# Nanobody mutants against a Helotiales stress-response A/B barrel domain-containing protein

Target sequence: MAGIIRITMFKAPTQSSRDALLKNYEKLSKTAVKNSTPYILSLQAGESQPNDPRTQGYSVVAKTEFKDLEDMKYYEDSCEAHRWFKGEVKNLGVEGVCCVFFEASVVG

Starting nanobody (VHH), numbered sequentially along the chain: QLQLVESGGGLVQAGGSLRLSCTASGSARWYGWFRQGPGKEREFVAVISADSEFTIYVDSVKGRFTISRDNAKNTLYLQMNSLKSEDTAVYYCAAWTYDDRLKRYWGKGTRVTVSS

Backbone model:
């Protein structure tokens, strides 16, 4: 059974904001727990390639995967590490956020 | 395949101490201890991040048990002090890897019996 895939993109205008987001994602990956044990199936984050006009200013992208919708809702609503992460984002001068999640319908 | 081998279990009087060890055959991102008492489900005891920066304990062992790692020996420890009869259980080492996805591995367990 495919899990839940979540894509989060940030319009982070300065290099320092992009570096901070990536550092904070690294800490998130090390500290996020549910019932005191790790639960995020995978977490990958990086800077987008800036020379494509279709990026529309989104400069940092993260892909997170969860076993099911329950774990994704926990990440959103209850995970203390993610709450910390969201609090840090408020200080970074981010100009926009796009967040989507889905269950894969096509698997290549 | 990550292999985990526990040692250090045994019989100990209430109030006593015991140290469990778990040697891992490779690297992981998180390590932990669980236990299963007679007639009970396996329950969480403690976890530690690979760099030892983050630890979490179940409330019933806080202040009595300490989880730690020797990174050079790739060995996980559980120091158990002020042992109580309710600590009697088979203790299992656990580890989590993140190759392409989170995967959890278990050891075979080591028995701890706390006598009154």
């Amino acid at each position: 059974m495919a899990g839940i895939i979540r894509i989060t993109m940030f319009k982070a205008p300065t290099q320092s904001s992009r570096d901070a987001l990536l550092k904070n994602y690294e800490k998130l990956s090390k500290t996020a727990v549910k019932n005191s044990t790790p639960y995020i199936l995978s977490l990958q984050a990086g800077e987008s390639q800036p020379n494509d006009p279709r990026t529309q200013g989104y400069s940092v992208v993260a892909k997170t995967e969860f076993k099911d919708l329950e774990d994704m809702k926990y990440y959103e609503d209850s995970c203390e590490a993610h709450r910390w992460f969201k609090g840090e984002v408020k200080n970074l001068g981010v100009e926009g956020v796009c967040c989507v999640f889905f269950e894969a319908s096509v698997v290549g | 395949q990550l292999q985990l081998v526990e040692s250090g279990g045994g019989l100990v009087q209430a109030g006593g101490s015991l140290r469990l060890s778990c040697t891992a055959s490779g690297s992981a991102r998180w390590y932990g201890w669980f236990r299963q008492g007679p007639g009970k489900e396996r329950e969480f005891v403690a976890v530690i991040s690979a760099d030892s920066e983050f630890t979490i304990y179940v409330d019933s062992v806080k202040g009595r048990f300490t989880i730690s790692r020797d990174n050079a020996k790739n060995t996980l420890y559980l120091q158990m002090n002020s042992l109580k009869s309710e600590d009697t259980a088979v203790y299992y080492c656990a580890a989590w890897t993140y190759d392409d996805r989170l995967k959890r591995y278990w050891g075979k367990g080591t028995r701890v019996t706390v006598s009154s």

All structures and binding changes here are computed predictions, not measurements.

## Y98I

Does Y98I reduce the binder's predicted affinity?

Result: Yes, it reduces it. Binder Tyr98 only grazes target Ile40 and Leu41, yet with isoleucine the binder cannot be placed reliably. Such light contacts do not explain the loss. The starting design remains the incumbent, the best so far.

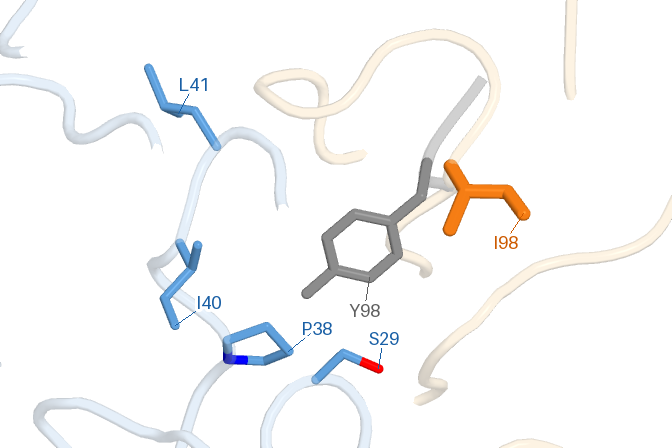
Y98I overlaid on the incumbent's pose, with the old side chain gray, the new one orange, and target Ser29, Pro38, Ile40 and Leu41 blue. These views use one predicted model apiece and draw its polar contacts as dashes; the text counts only contacts that most of the models share.

## W96F + R101M

How would W96F + R101M change the modelled interaction?

Result: It would weaken it. Binder Trp96 rests against target Thr37 and Pro38, and binder Arg101 forms a salt bridge with target Glu65. The mutant, whose placement is uncertain, has a smaller ring and lacks that charge; either could be responsible.

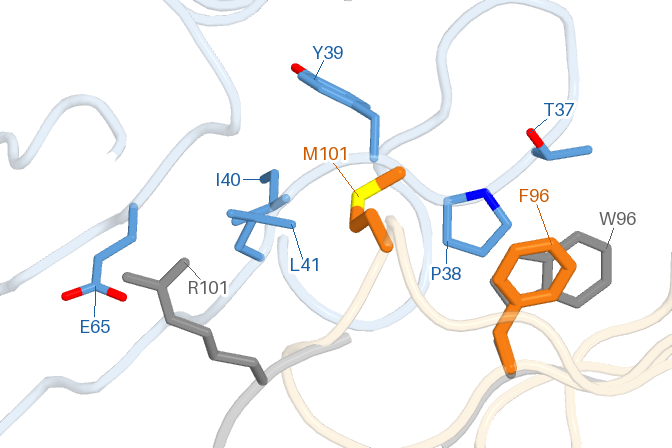
W96F + R101M overlaid on the incumbent's pose, with target Thr37, Pro38 and Glu65.

## W30L + R101W

Plainly, does W30L + R101W help or harm predicted binding?

Result: It harms it. Binder Trp30 lies against target Lys30, Val33 and Pro38. Leucine offers less surface there, and tryptophan at binder position 101 cannot form the salt bridge to target Glu65. No dependable arrangement emerges, and the two effects cannot be separated.

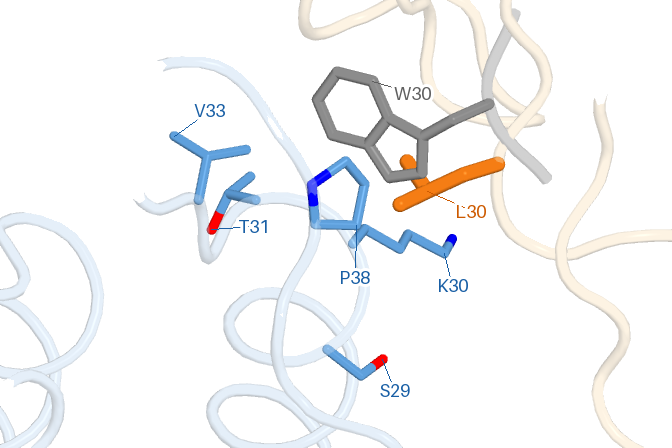
W30L with target Ser29, Lys30, Thr31, Val33 and Pro38.

## W96L

The W96L mutant is predicted to bind better than the incumbent: agree or disagree?

Result: Disagree; it is predicted to bind worse. The binder loses the ring that covers target Thr37 and Pro38, and its position becomes uncertain. This loop probably favors tryptophan's broad, flat face, which also fits the mutant containing W96F.

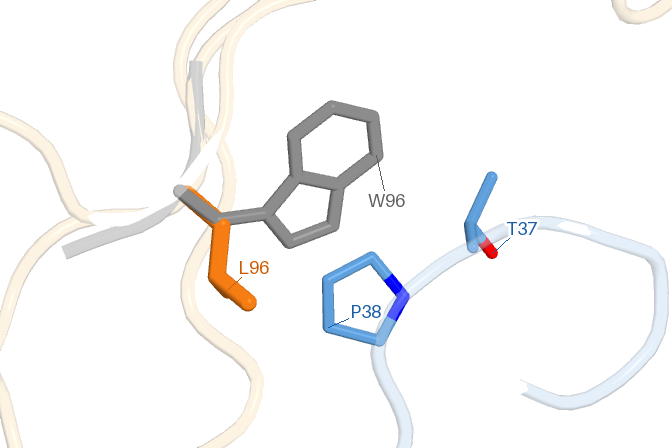
W96L overlaid on the incumbent's pose, with target Thr37 and Pro38.

## I56L + Y98T

Is the nanobody expected to bind worse than the incumbent after I56L + Y98T?

Result: Yes, it is expected to bind worse. Binder Ile56 sits against target Val33 and Ser36, while binder Tyr98 brushes target Ile40 and Leu41. The mutant has no reliable docking, perhaps from altered branching at 56, the lost ring at 98, or both.

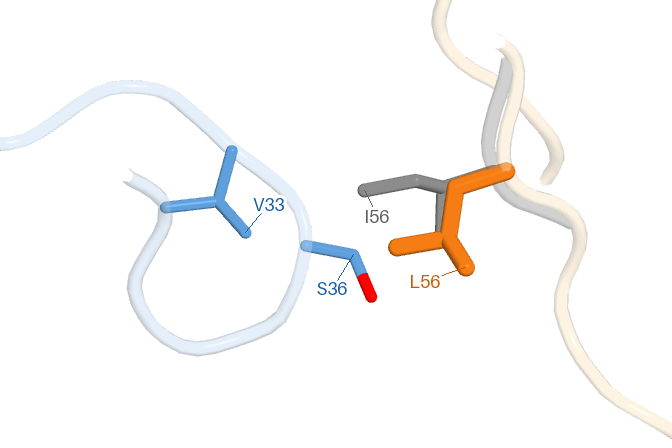
I56L overlaid on the incumbent's pose, with target Val33 and Ser36.

## Y98L + D99E

Does Y98L + D99E lower the computed affinity?

Result: No, it raises it, and this mutant becomes the incumbent. Binder Leu98 keeps tyrosine's faint contact with target Ile40 and Leu41 and also grazes Ser42. Neither aspartate nor glutamate at binder position 99 touches the target consistently. The contacts hardly explain the gain, and neither mutation can be credited alone.

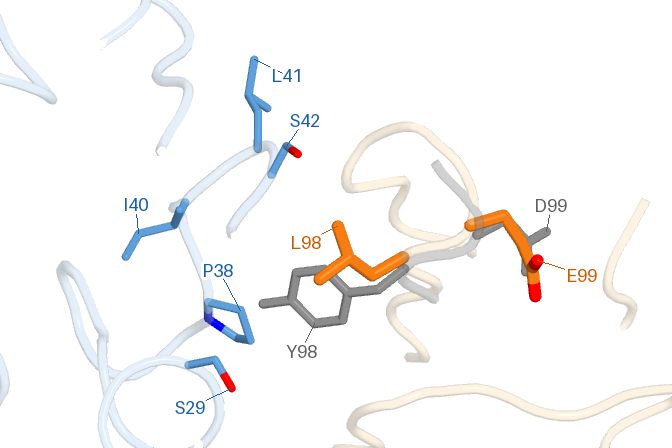
Y98L + D99E with target Ser29, Pro38, Ile40, Leu41 and Ser42.

## D100R

How would D100R change the predicted interaction?

Result: It would strengthen it, so D100R is carried forward. Binder Asp100 skims target Leu41 and Ser42, whereas Arg100 makes a backbone hydrogen bond to that serine. Elsewhere, binder Phe54 loses contact with target Lys30. Since the new bond uses backbone, the benefit may come from loop shape or from removing a negative charge.

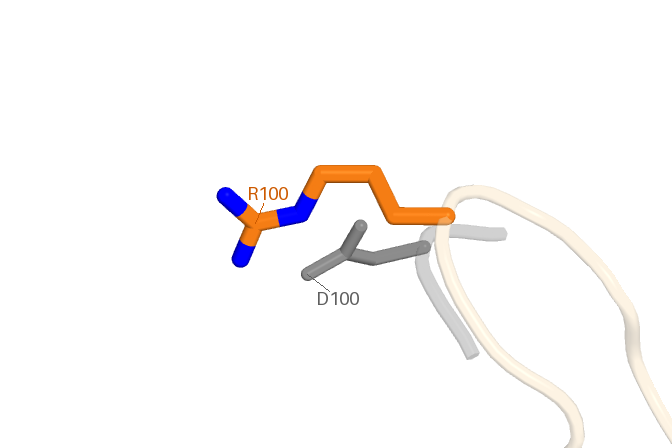
D100R, with no target residue near enough to be drawn.

## R100N + L102Y

Does R100N + L102Y help or harm modelled binding?

Result: It harms it greatly. In the incumbent, binder Arg100 bonds to target Ser42, while binder Leu102 nestles against target Pro38, Tyr39 and Leu41 and shares a backbone-to-backbone hydrogen bond with the last. The mutant cannot be docked with confidence. A bulkier tyrosine could disrupt that pairing with the target strand, though R100N may contribute.

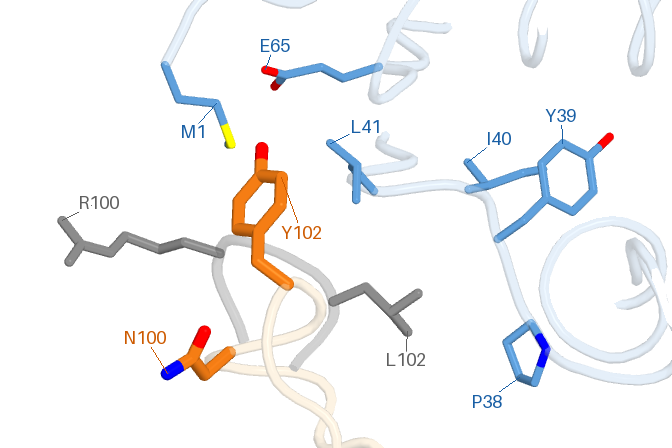
R100N + L102Y overlaid on the incumbent's pose, with target Pro38, Tyr39, Ile40, Leu41 and Glu65.

## V47I + R100I

V47I + R100I gives a better predicted binder than the incumbent: agree or disagree?

Result: Agree, and both mutations are kept. Binder Val47 scarcely reaches target Ser36, but the larger Ile47 presses against target Pro38. Binder Ile100 gives up the hydrogen bond and only brushes target Leu41 and Ser42. Added nonpolar contact at 47 is a plausible cause, but that mutation is not tested alone.

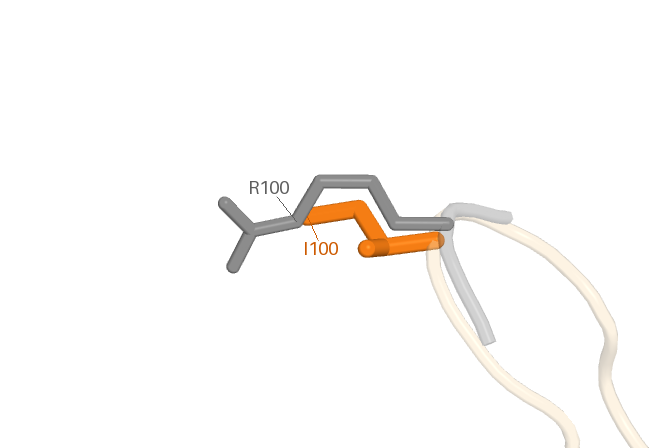
R100I, with no target residue close enough to appear.

## S49N

Is the nanobody predicted to bind worse after S49N?

Result: Yes, it is. Binder Ser49 lies against target Lys30, and Asn49 hydrogen-bonds to that lysine's backbone. Binder Trp30 loses its own bond to the same backbone, though it gains contact with target Thr31 and Val33. Binder Glu53 also loses its salt bridge to target Lys30, and binder Arg29 its hydrogen bond to target Ser29. The new bond appears to displace a more valuable network.

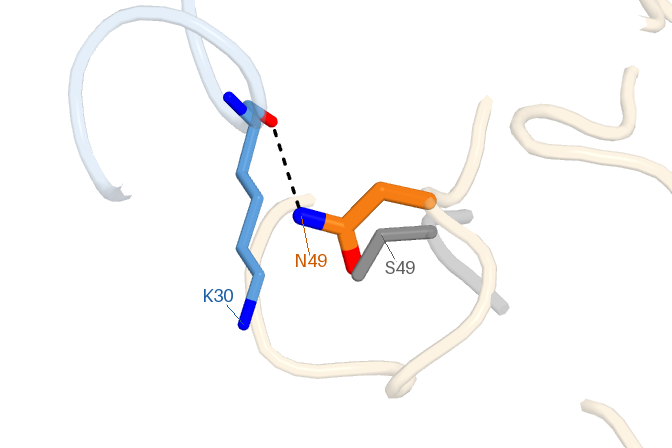
S49N with target Lys30.

## D51I

Does D51I reduce the expected affinity?

Result: Yes, sharply. Binder Asp51 forms a salt bridge with Lys30 on a target helix, and with isoleucine no trustworthy complex emerges. A nonpolar side chain cannot balance the lysine's charge, which likely accounts for the loss.

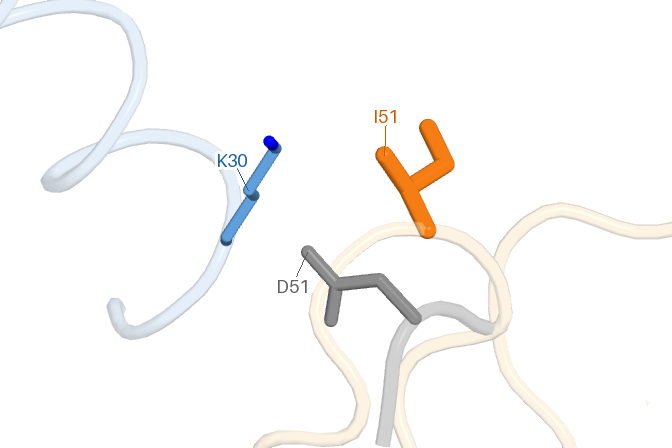
D51I with target Lys30.

## F54Y

How would F54Y change the computed interaction?

Result: It would weaken it greatly. In the current incumbent, binder Phe54 contacts target Lys30, Thr31 and Val33; Tyr54 loses the valine. Binder Ser49 also loses contact with target Lys30, while binder Phe34 gains it with target Thr37. The added hydroxyl may fit poorly, though these modest shifts do not fully explain so large a drop.

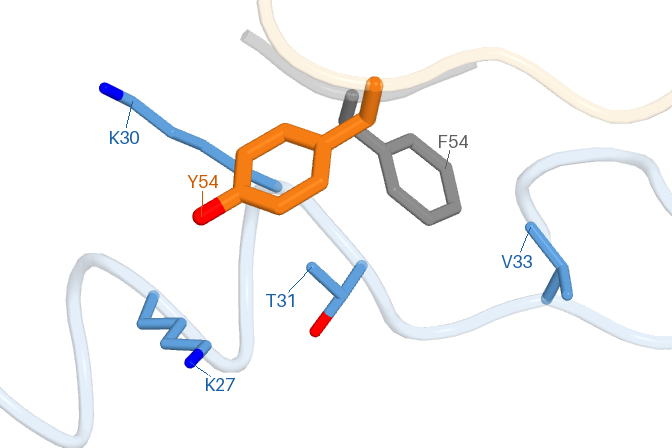
F54Y with target Lys27, Lys30, Thr31 and Val33.

## I56Y

Put simply, does I56Y help or harm predicted binding?

Result: It harms it severely. Binder Ile56 fits against target Val33 and Ser36, whereas the mutant has no clear placement. A long, rigid aromatic side chain is probably too big for this spot.

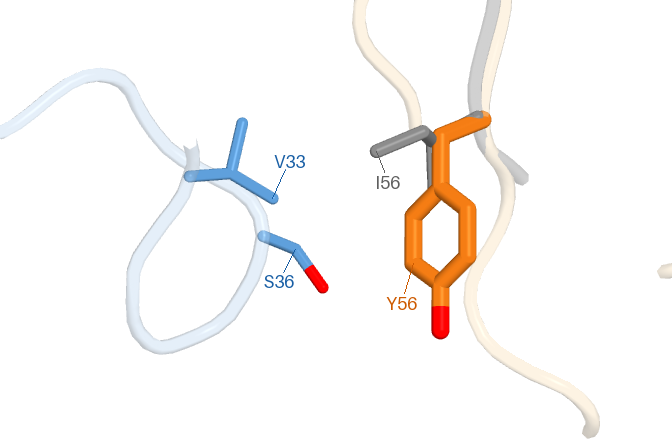
I56Y with target Val33 and Ser36.

## F54N

The F54N mutant is expected to bind better than the incumbent: agree or disagree?

Result: Disagree; it is expected to bind far worse. Without the binder's ring against target Lys30, Thr31 and Val33, the docking is uncertain. Asparagine is small and polar, and together with F54Y this suggests that the site prefers a wholly nonpolar ring.

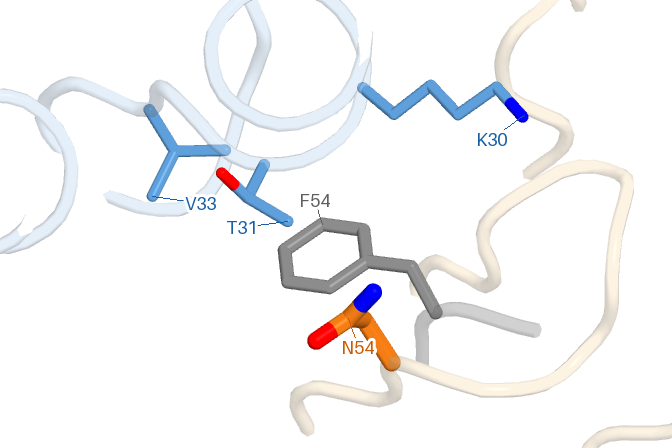
F54N with target Lys30, Thr31 and Val33.

## I100P

Is modelled binding worse after I100P than in the incumbent?

Result: No, it is better, and I100P is kept. Binder Ile100 lightly touches target Leu41 and Ser42, while Pro100 makes no lasting contact, so contacts do not explain the gain. Proline restricts the backbone and may hold the loop in a shape that suits binder Arg101 and Leu102.

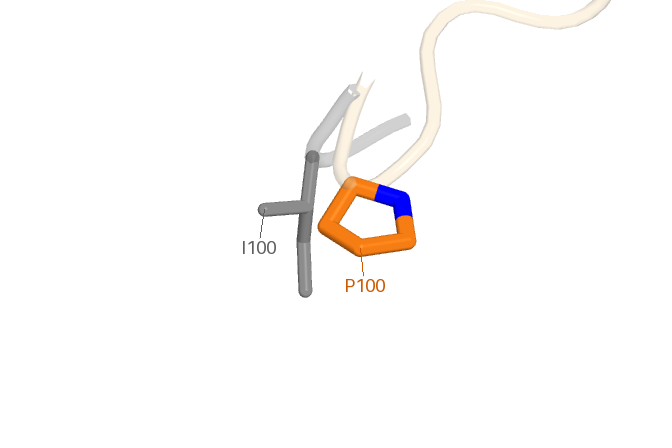
I100P, with no target residue within drawing distance.

## I56N

Does I56N lower the predicted affinity?

Result: Yes, it lowers it. Binder Ile56 leans on target Val33 and Ser36, but Asn56 only grazes the serine. Losing hydrophobic contact with the valine is the likely cost. Alongside I56Y, this suggests that both size and polarity matter here.

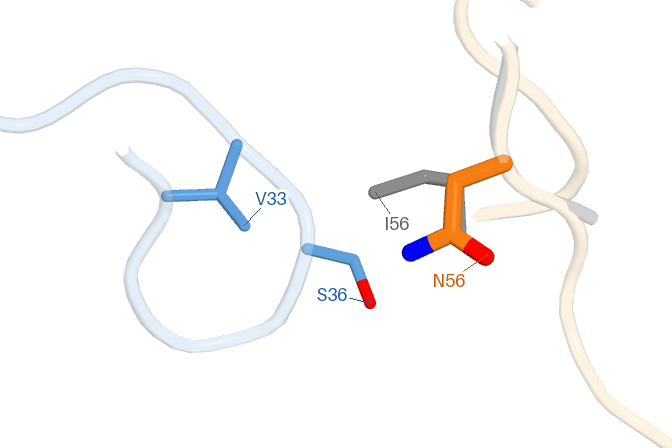
I56N with target Val33 and Ser36.

## R101T

How would R101T change the modelled interaction?

Result: It likely wouldn't change it, so the incumbent stays. Binder Arg101 pairs with target Glu65, whereas Thr101 settles against target Leu41. The new contact may offset the lost salt bridge, so the earlier losses involving R101M and R101W cannot simply be blamed on charge.

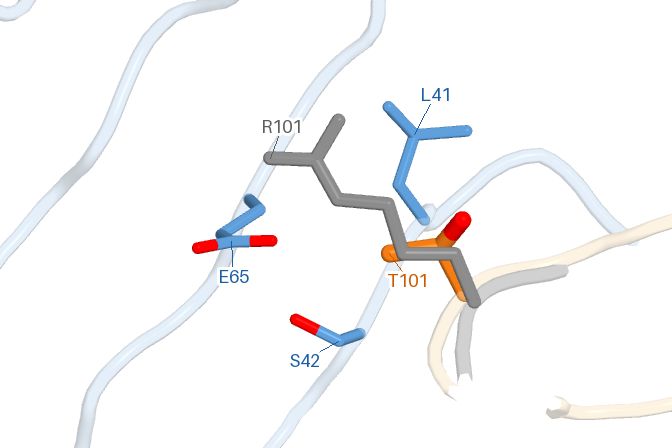
R101T with target Leu41, Ser42 and Glu65.

## Which design ranks highest?

The last incumbent carries V47I + Y98L + D99E + D100P relative to the start. It is predicted to bind far better than the starting design, with a confidently modelled interface.

Final sequence: QLQLVESGGGLVQAGGSLRLSCTASGSARWYGWFRQGPGKEREFVAIISADSEFTIYVDSVKGRFTISRDNAKNTLYLQMNSLKSEDTAVYYCAAWTLEPRLKRYWGKGTRVTVSS

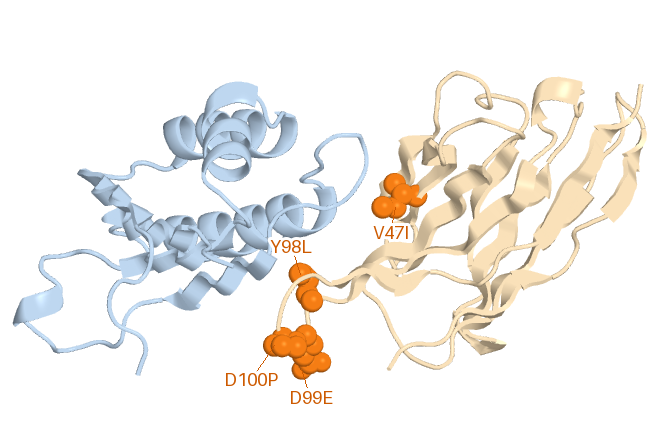
The whole final complex, with the target pale blue, the binder pale orange and the side chains that differ from the start as orange spheres.

## What does this target want from a binder?

Around target Lys30, the predictions favor acidic partners at binder positions 51 and 53, a small serine at 49, and tryptophan at 30 bonded to the lysine's backbone. Nearby, they favor binder Phe54 against target Thr31 and Val33, and a compact, nonpolar Ile56 on the binder against target Val33 and Ser36.

The target loop from Ser36 to Pro38 is best covered by aromatic and aliphatic side chains: binder Phe44, Ile47 and Trp96. Binder Leu102 extends that cover and pairs its backbone with target Leu41. Binder position 101 accepts arginine or threonine. The predictions also favor binder Pro100, and Leu98 together with Glu99, despite little direct contact.

In the binder, they argue against replacing the acid at 51 with a nonpolar residue, adding polarity at 54, putting a bulky or polar residue at 56, shrinking Trp96, and placing asparagine at 49 or isoleucine at 98. Tyrosine at 102 and leucine at 30 are also suspect, although each appears only alongside another mutation.